The binder, an antibody Fv, covered a largely helical, acidic surface of a tetratricopeptide repeat protein from Cytophagales, with two aromatic side chains near the middle and a lysine beside them. All structures and binding effects here were computed by a model rather than measured. Residues are numbered sequentially along each chain, not by an antibody scheme.

Target: MQEERLKILLQYLEEEPDEPFNIYGVAMEYLNSNPGKALFYLEQLLNEHPDYVPTYYHAAALYFEMEQFERAKEVYKKGIEIAHQKQNNRAYDELKRAYRMFLDEIE

Starting design: VH: QVQLQQPGAELVKPGASVKLSCKASGYTFTKYAMHWVKQRPGRGLEWIGRIAPRKDLIKYNEKFKSKATLTVDKPSSTAYMQLSSLTSEDSAVYYCARADPSALYAFRYWGQGTTLTVSS VL: QAVVTQESALTTSPGETVTLTCRSSTGAVANRYLANWVQEKPDHLFTGLIGGTDNRLPGVPARFSGSLIGDKAALTITGAQTEDEAIYFCALSTVNSAVFGGGTKLTVL

Co-folded model of the target and the binder:
């Protein structure tokens, strides 16, 4: 974890706390060093910015790492739906591939 | 500089409703969620719920879903909590507290509280 | 719904280190919650101290720190001062909910 970068990202979040990019940036910085805090911010994105597509891959993967398989499944499916509705073909394809790998792993 | 102004007291009769206010200043009102908290003597604090003004996203404590209604008035930077069907159990001090997402929804700033007395 | 438990009262002396704890009835705090700590001084004066379990809020003295100890969240005051005499509440939260403990009355001799 880069403490100096996290400090800067937290300052951006404080200045614009409702900006999903700022919430996402802090979540990604915590992802490896403090998964509990990362999940908190990813859940904020899921609840308050459900149209922010980048959230879904990382949130679902983190739920899978935490062995919360039903929640991971729900988040993958929702992300695929949102990516389709927004015509984000790259995210749609990436999420579908990740979801297929997830299903193969838990079966 | 951040201030949350609440009326000091409200006196109401059982069965009535009341709308408690929390006027915010010193920050951009729509950027931060507002929480509401109940304090009864000897009972500590109870979280009632929160409202995020920009999107009107509201979360309630299950215990208060049928009692409290949270709203905002963006032009006046004022949060409101309406309490319905009042009983003596609703007599308490009620606080608004501002969330700080950079500190993971910390209760950073508090109003001074409104003392609600429900009396016949 | 979780029950959040704190010591009802603790006594310390100026200069001593004191630790307040916060436990969830549903299991280890680290597994489900982030802890927040709030100070109440006389006449209903509330001030936030800690969010995110270990993040000291701006303007809060460095003697206050938050941590996890075993299954519990903890607030440690290193070098307690007489003005730290207060009631301290923890709240265990998710993004969608918060539950407060009963509060710990800290007396500083």
């Amino acid at each position: 974890m880069q403490e100096e970068r996290l400090k800067i990202l937290l300052q951006y979040l404080e200045e614009e706390p409702d900006e999903p990019f700022n919430i996402y940036g802090v979540a990604m910085e915590y992802l490896n060093s403090n998964p509990g805090k990362a999940l908190f911010y990813l859940e904020q994105l899921l609840n308050e910015h459900p149209d922010y597509v980048p959230t879904y891959y990382h949130a679902a993967a983190l739920y899978f790492e935490m062995e919360q398989f039903e929640r991971a499944k729900e988040v993958y499916k929702k992300g695929i739906e949102i990516a389709h509705q927004k015509q984000n073909n790259r995210a749609y394809d990436e999420l579908k591939r990740a979801y297929r790998m997830f299903l193969d792993e838990i079966e | 500089q951040v201030q949350l102004q609440q009326p000091g007291a409200e006196l109401v009769k059982p069965g009535a409703s009341v709308k408690l206010s929390c006027k915010a200043s010193g920050y951009t009102f729509t950027k931060y969620a507002m929480h509401w908290v109940k304090q009864r003597p000897g009972r500590g604090l109870e979280w009632i719920g929160r409202i995020a003004p920009r999107k009107d996203l509201i979360k309630y404590n299950e215990k208060f879903k049928s009692k409290a209604t949270l709203t905002v008035d963006k032009p006046s930077s004022t949060a409101y909590m309406q309490l319905s069907s009042l009983t003596s159990e609703d007599s308490a001090v009620y606080y608004c507290a501002r969330a700080d997402p950079s500190a993971l929804y910390a209760f950073r700033y508090w109003g001074q509280g409104t003392t609600l007395t429900v009396s016949s | 719904q979780a029950v959040v438990t704190q010591e009802s009262a603790l006594t310390t002396s100026p200069g001593e280190t004191v630790t307040l704890t916060c436990r969830s009835s549903t299991g280890a705090v680290a597994n489900r919650y982030l802890a927040n700590w709030v100070q109440e001084k006389p006449d209903h004066l509330f001030t936030g101290l800690i969010g995110g379990t270990d993040n000291r809020l701006p303007g809060v003295p460095a003697r206050f720190s938050g941590s996890l100890i075993g299954d519990k969240a903890a607030l440690t005051i290193t070098g307690a001062q007489t003005e730290d005499e207060a009631i301290y509440f923890c709240a265990l939260s998710t993004v969608n909910s918060a539950v407060f403990g009963g509060g710990t009355k800290l007396t500083v001799l």

At the start, the third heavy loop lay across target Glu14, Pro17, Phe40 and Tyr41. The other heavy loops faced target Glu15, Glu16, Asp18 and Glu48, while the light chain met target Lys37, Phe40, Glu43 and Gln44.

With heavy Pro101Trp, heavy Ser102Pro and light Thr94Gly, predicted affinity fell sharply. Heavy Pro101 and Ser102 had rested on target Pro17 and Glu14, both bonding through their backbones to target Tyr41, while light Thr94 grazed target Phe40. The mutant could not be placed reliably, perhaps because a bulky ring and a proline distorted the loop.

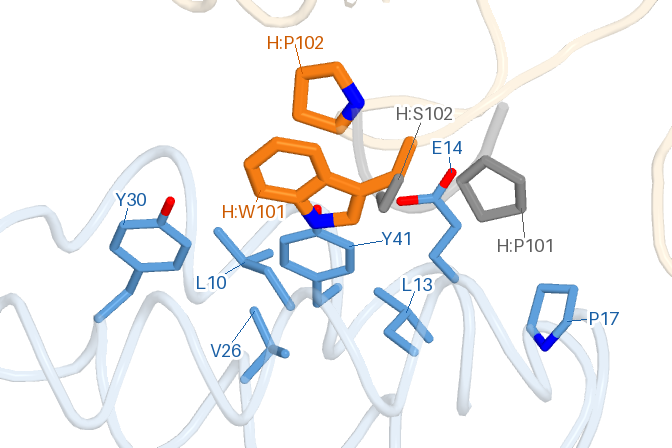
Heavy Pro101Trp and Ser102Pro laid onto the earlier pose near target Glu14, Pro17 and Tyr41, with old side chains gray, new ones orange and target residues blue. The close-ups each come from a single predicted structure, whose polar contacts are dashed; the description keeps to bonds found in a majority of the models.

When heavy Ser102Arg and Tyr105Leu were applied, modelled binding went far down. Again the pose was uncertain. Leucine could not make the hydrogen bonds from heavy Tyr105 to target Gln44 and Glu48, and arginine may have been too long for the space by target Glu14.

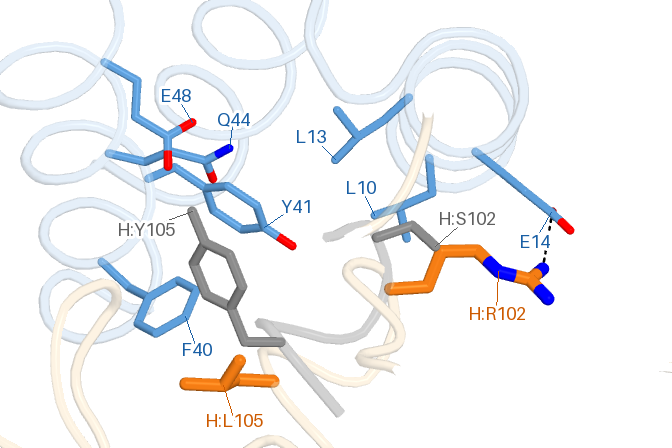
Heavy Ser102Arg and Tyr105Leu with target Glu14, Tyr41, Gln44 and Glu48.

After heavy Ala52Tyr and light Val95Pro, predicted affinity was higher, and this mutant became the working design. The tyrosine reached target Asp18, where alanine had made no steady contact, and the proline kept valine's place against target Phe40, Glu43 and Gln44. Heavy Lys55 took over the salt bridge to target Asp18 from heavy Arg54, and light Asn96 met target Asn47.

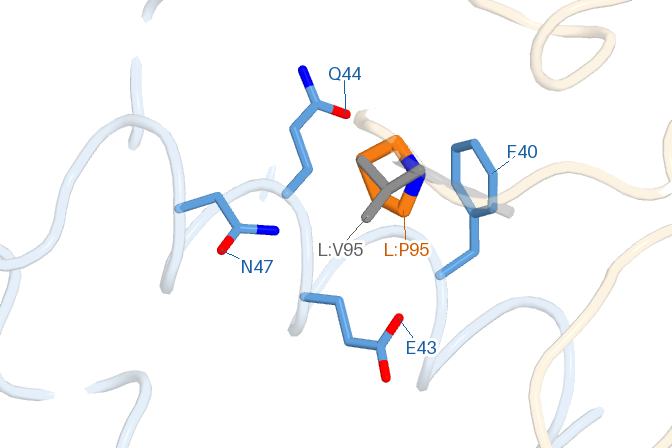
Light Val95Pro with target Phe40, Glu43, Gln44 and Asn47.

For the mutant with heavy Lys55Arg, heavy Leu104Ala and light Asn55Asp, computed affinity improved, and all three swaps were kept. Arginine, with more hydrogen-bond donors than lysine, held the bridge to target Asp18 while bonding to target His49 and the Glu48 backbone. Alanine gave up leucine's packing on target Lys37 and Tyr41 but stayed on Phe40 and gained a backbone bond to Tyr41. Aspartate turned a hydrogen bond with target Lys37 into a salt bridge.

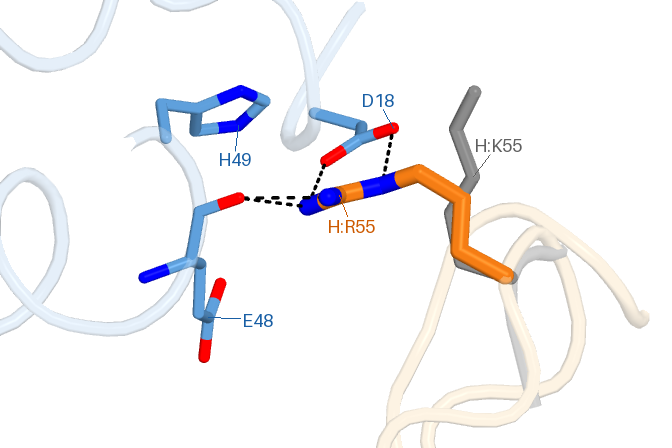
Heavy Lys55Arg with target Asp18, Glu48 and His49, the old binder laid onto the new pose.

For the binder carrying heavy Tyr32Arg and light Gly52Phe, predicted association was strongly disfavored relative to the working design. Arginine gained a salt bridge to target Glu14 but lost the ring's contact with Pro17. Phenylalanine pressed into target Lys37, Phe40 and Tyr41, possibly displacing the third heavy loop, which lost bonds to target Tyr41 and Gln44.

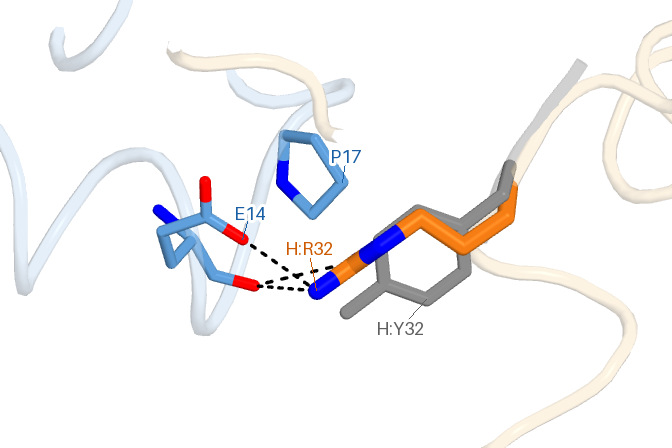
Heavy Tyr32Arg with target Glu14 and Pro17.

With heavy Tyr52Leu and light Asn96His present, the modelled hold stayed about the same, and neither swap was kept. Leucine only brushed target Asp18, and histidine lost the hydrogen bond to target Asn47, suggesting that these contacts mattered little here.

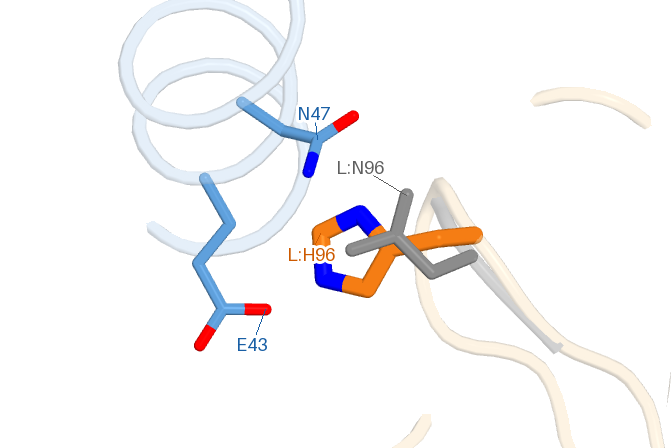
Light Asn96His with target Glu43 and Asn47.

With heavy Ser102Thr and light Asn31Glu, predicted affinity increased, and both were carried forward. Serine had touched target Leu10 and bonded to Glu14. Threonine, one methyl larger, nestled against target Leu10, Leu13 and Glu14 and made a backbone bond to Tyr41, plausibly filling a small greasy hollow. Light residue 31, formerly in slight contact, gained a backbone bond to target Gln68.

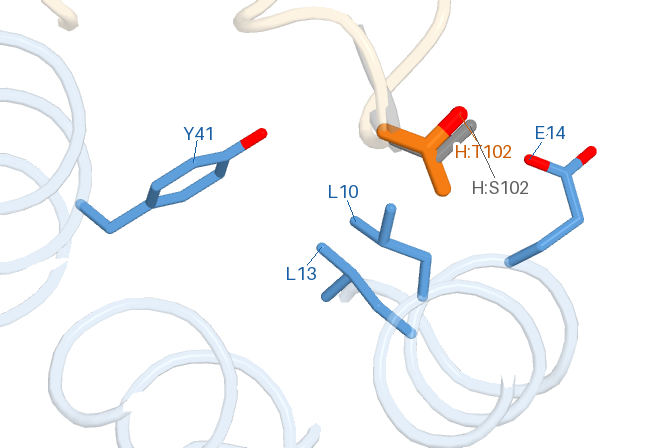
Heavy Ser102Thr with target Leu10, Leu13, Glu14 and Tyr41.

When heavy Lys31Ile and Ala104Leu were applied, computed binding dropped steeply. Isoleucine stayed on target Pro17 but lost lysine's bond to the Glu15 backbone. Leucine traded the backbone bond to target Tyr41 for packing, and neighboring bonds to target Glu14, Tyr41 and Gln44 vanished, which suggested crowding.

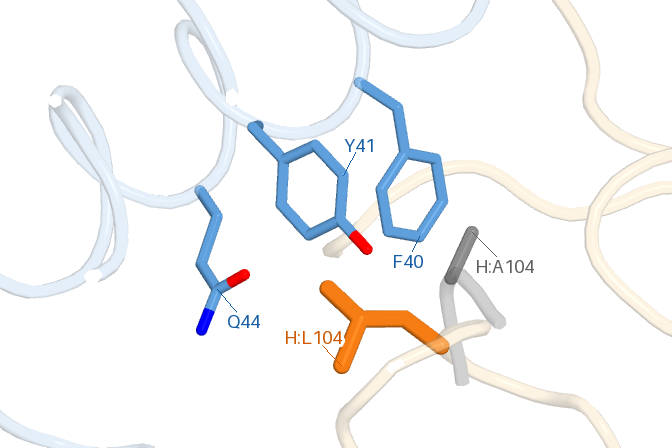
Heavy Ala104Leu with target Phe40, Tyr41 and Gln44.

After heavy Arg98Ser and light Ser93Thr, predicted affinity was lower. Heavy residue 98 had no steady target contact in either form, and light residue 93 still only skimmed target Phe40. The effect was probably indirect, as heavy Tyr32 lost its bond to target Glu14 and heavy Thr102 left target Leu13.

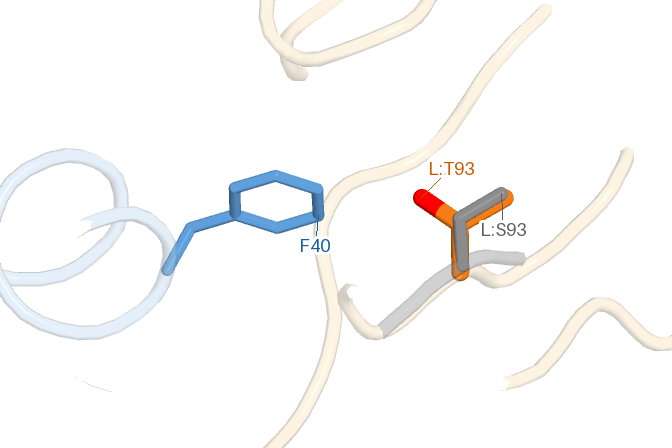
Light Ser93Thr with target Phe40.

For the light Ala30Ser mutant, modelled affinity improved, making it the working design. A faint touch on target Met66 became one on Gly36, and heavy Pro101 lost its backbone bond to target Tyr41. The contacts did not explain the gain.

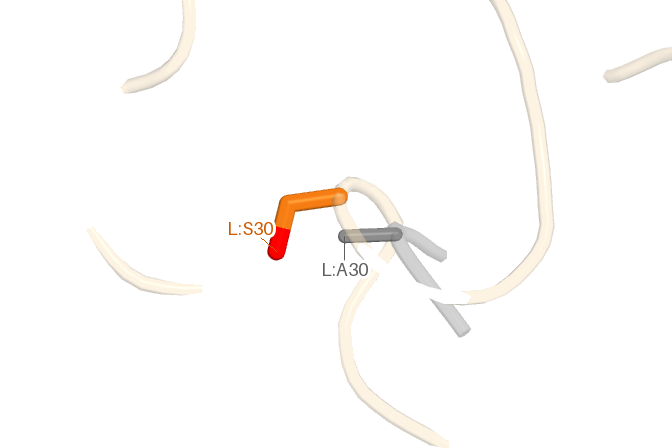
Light Ala30Ser, with no target residue close enough to draw.

For the binder carrying light Glu31Asp and Arg32Gly, predicted association was less favorable than for the working design. The longer side chains had grazed target Leu39, Met66 and Gln68, and the shorter ones made no steady contact. Lost reach or a floppier loop might have been responsible.

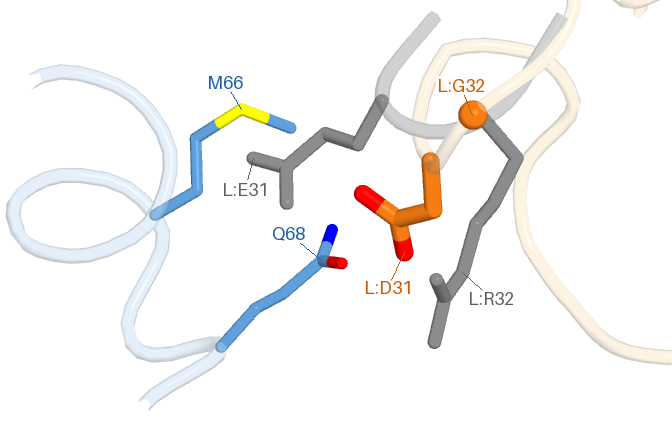
Light Glu31Asp and Arg32Gly with target Met66 and Gln68.

With heavy Lys31Phe, Arg55His and Leu57Asp present, the computed hold loosened greatly. Phenylalanine lay on target Pro17 and Asp18 in place of lysine's bonds to the Glu14 and Glu15 backbones. Histidine lost arginine's links to target Asp18 and His49, and aspartate put a negative charge beside target Glu48, where leucine had packed. Each swap made the binder less positive against an acidic surface.

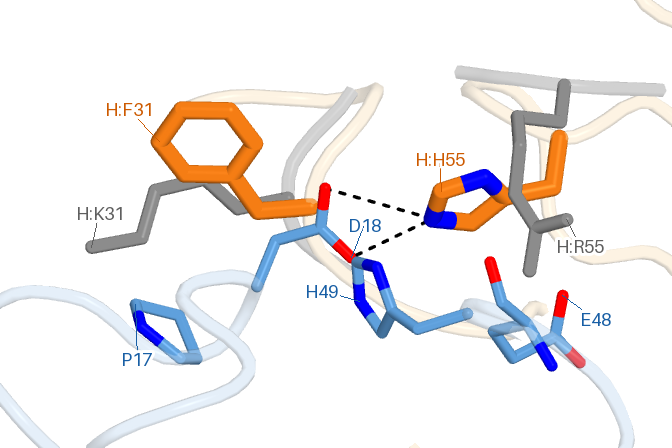
Heavy Arg55His and Lys31Phe with target Pro17, Asp18, Glu48 and His49, the old binder laid onto the new pose.

With heavy Lys31Arg alone, predicted affinity decreased. Arginine packed against target Glu15 and Pro17 and kept the bond to the Glu15 backbone, but lost the one to Glu14. Since the charge was unchanged, lysine's compact tip seemed to matter.

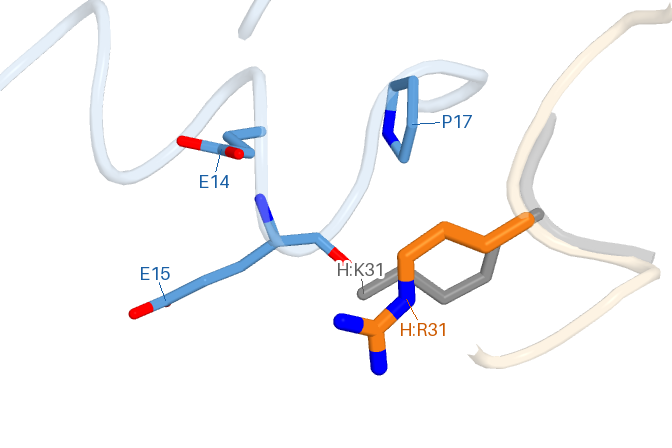
Heavy Lys31Arg with target Glu14, Glu15 and Pro17.

When heavy Tyr52Leu and light Thr94Asn were applied, modelled binding went up, and both entered the working design. Leucine sat on target Asp18 as tyrosine had, and light residue 94 still only brushed target Phe40 and Glu43. New packing of heavy Tyr32 on target Pro17 and heavy Tyr105 on target Glu48 may have helped. The leucine had earlier been part of a neutral pair, so it could not be credited alone.

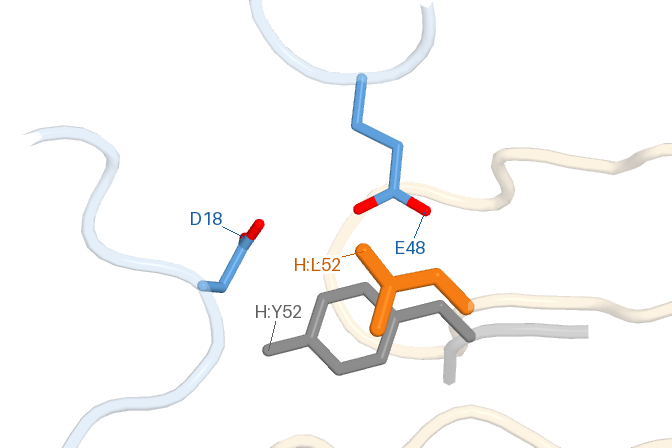
Heavy Tyr52Leu with target Asp18 and Glu48.

After heavy Ala103Phe and Ala104Leu, predicted affinity was far lower. Phenylalanine, like alanine, scarcely reached target Tyr41. Leucine lay on target Phe40 and Gln44 but again lost the backbone bond to Tyr41, and bonds to target Glu14 and His49 also went. The added bulk probably kept the loop from seating.

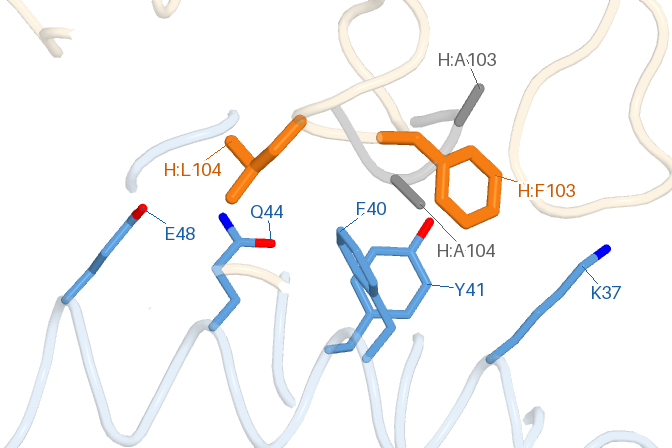
Heavy Ala104Leu and Ala103Phe with target Phe40, Tyr41 and Gln44, the old binder laid onto the new pose.

For the mutant with heavy Leu57Phe and light Leu34Arg, computed affinity declined severely. Phenylalanine kept leucine's contact with target Glu48. Arginine stayed on target Lys37 and Phe40 but left Gly36, and its charge may have been unwelcome beside the lysine. Heavy Tyr32 again lost its bond to target Glu14.

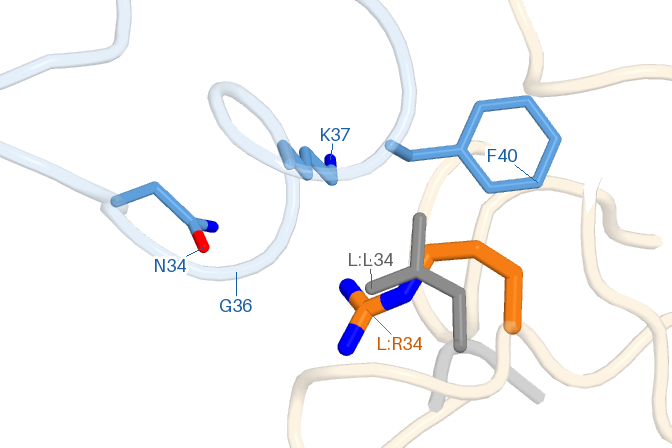
Light Leu34Arg with target Gly36, Lys37 and Phe40.

For the binder carrying light Ser30Gly and Pro95Ala, predicted association was on par with the working design, which stayed unchanged. Light residue 30 remained marginal beside target Gly36. Alanine kept proline's packing and added backbone bonds to target Glu43 and Asn47, with no evident net benefit.

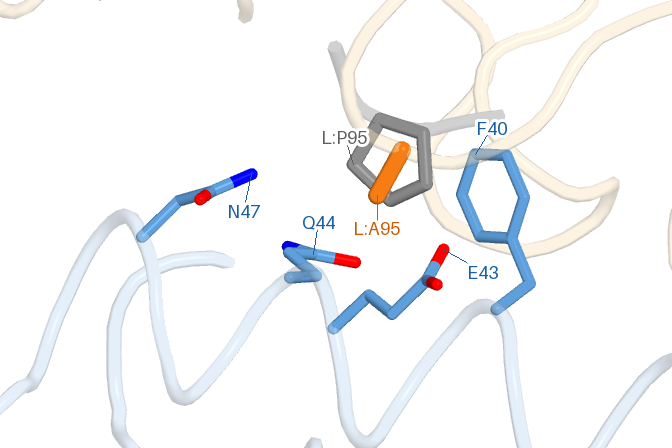
Light Pro95Ala with target Phe40, Glu43, Gln44 and Asn47.

The best design carried heavy Ala52Leu, Lys55Arg, Ser102Thr and Leu104Ala, with light Ala30Ser, Asn31Glu, Asn55Asp, Thr94Asn and Val95Pro. It had a confidently modelled interface and was predicted to bind far better than the start.

Final design: VH: QVQLQQPGAELVKPGASVKLSCKASGYTFTKYAMHWVKQRPGRGLEWIGRILPRRDLIKYNEKFKSKATLTVDKPSSTAYMQLSSLTSEDSAVYYCARADPTAAYAFRYWGQGTTLTVSS VL: QAVVTQESALTTSPGETVTLTCRSSTGAVSERYLANWVQEKPDHLFTGLIGGTDDRLPGVPARFSGSLIGDKAALTITGAQTEDEAIYFCALSNPNSAVFGGGTKLTVL

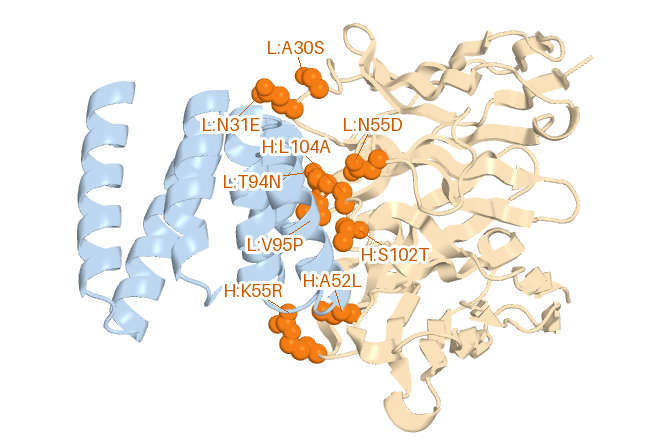
The final complex, with the target pale blue, the binder pale orange and side chains that differ from the start as orange spheres.

Although most swaps were tested in groups, the predictions favored a compact third heavy loop: Pro101 on target Pro17, Thr102 against target Leu10 and Leu13, Ala104 bonding through its backbone to target Tyr41, and Tyr105 reaching target Gln44 and Glu48. They favored heavy Lys31 and Tyr32 along target Glu14 to Pro17, and heavy Arg55 spanning target Asp18, Glu48 and His49. On the light chain, they favored Asp54 and Asp55 at target Lys37, Leu34 on target Phe40, and a small residue at light 95. They disfavored mutants that enlarged heavy 101 to 104 or light 52 with bulky side chains, replaced heavy Lys31, or set like charges beside target Glu48 or Lys37.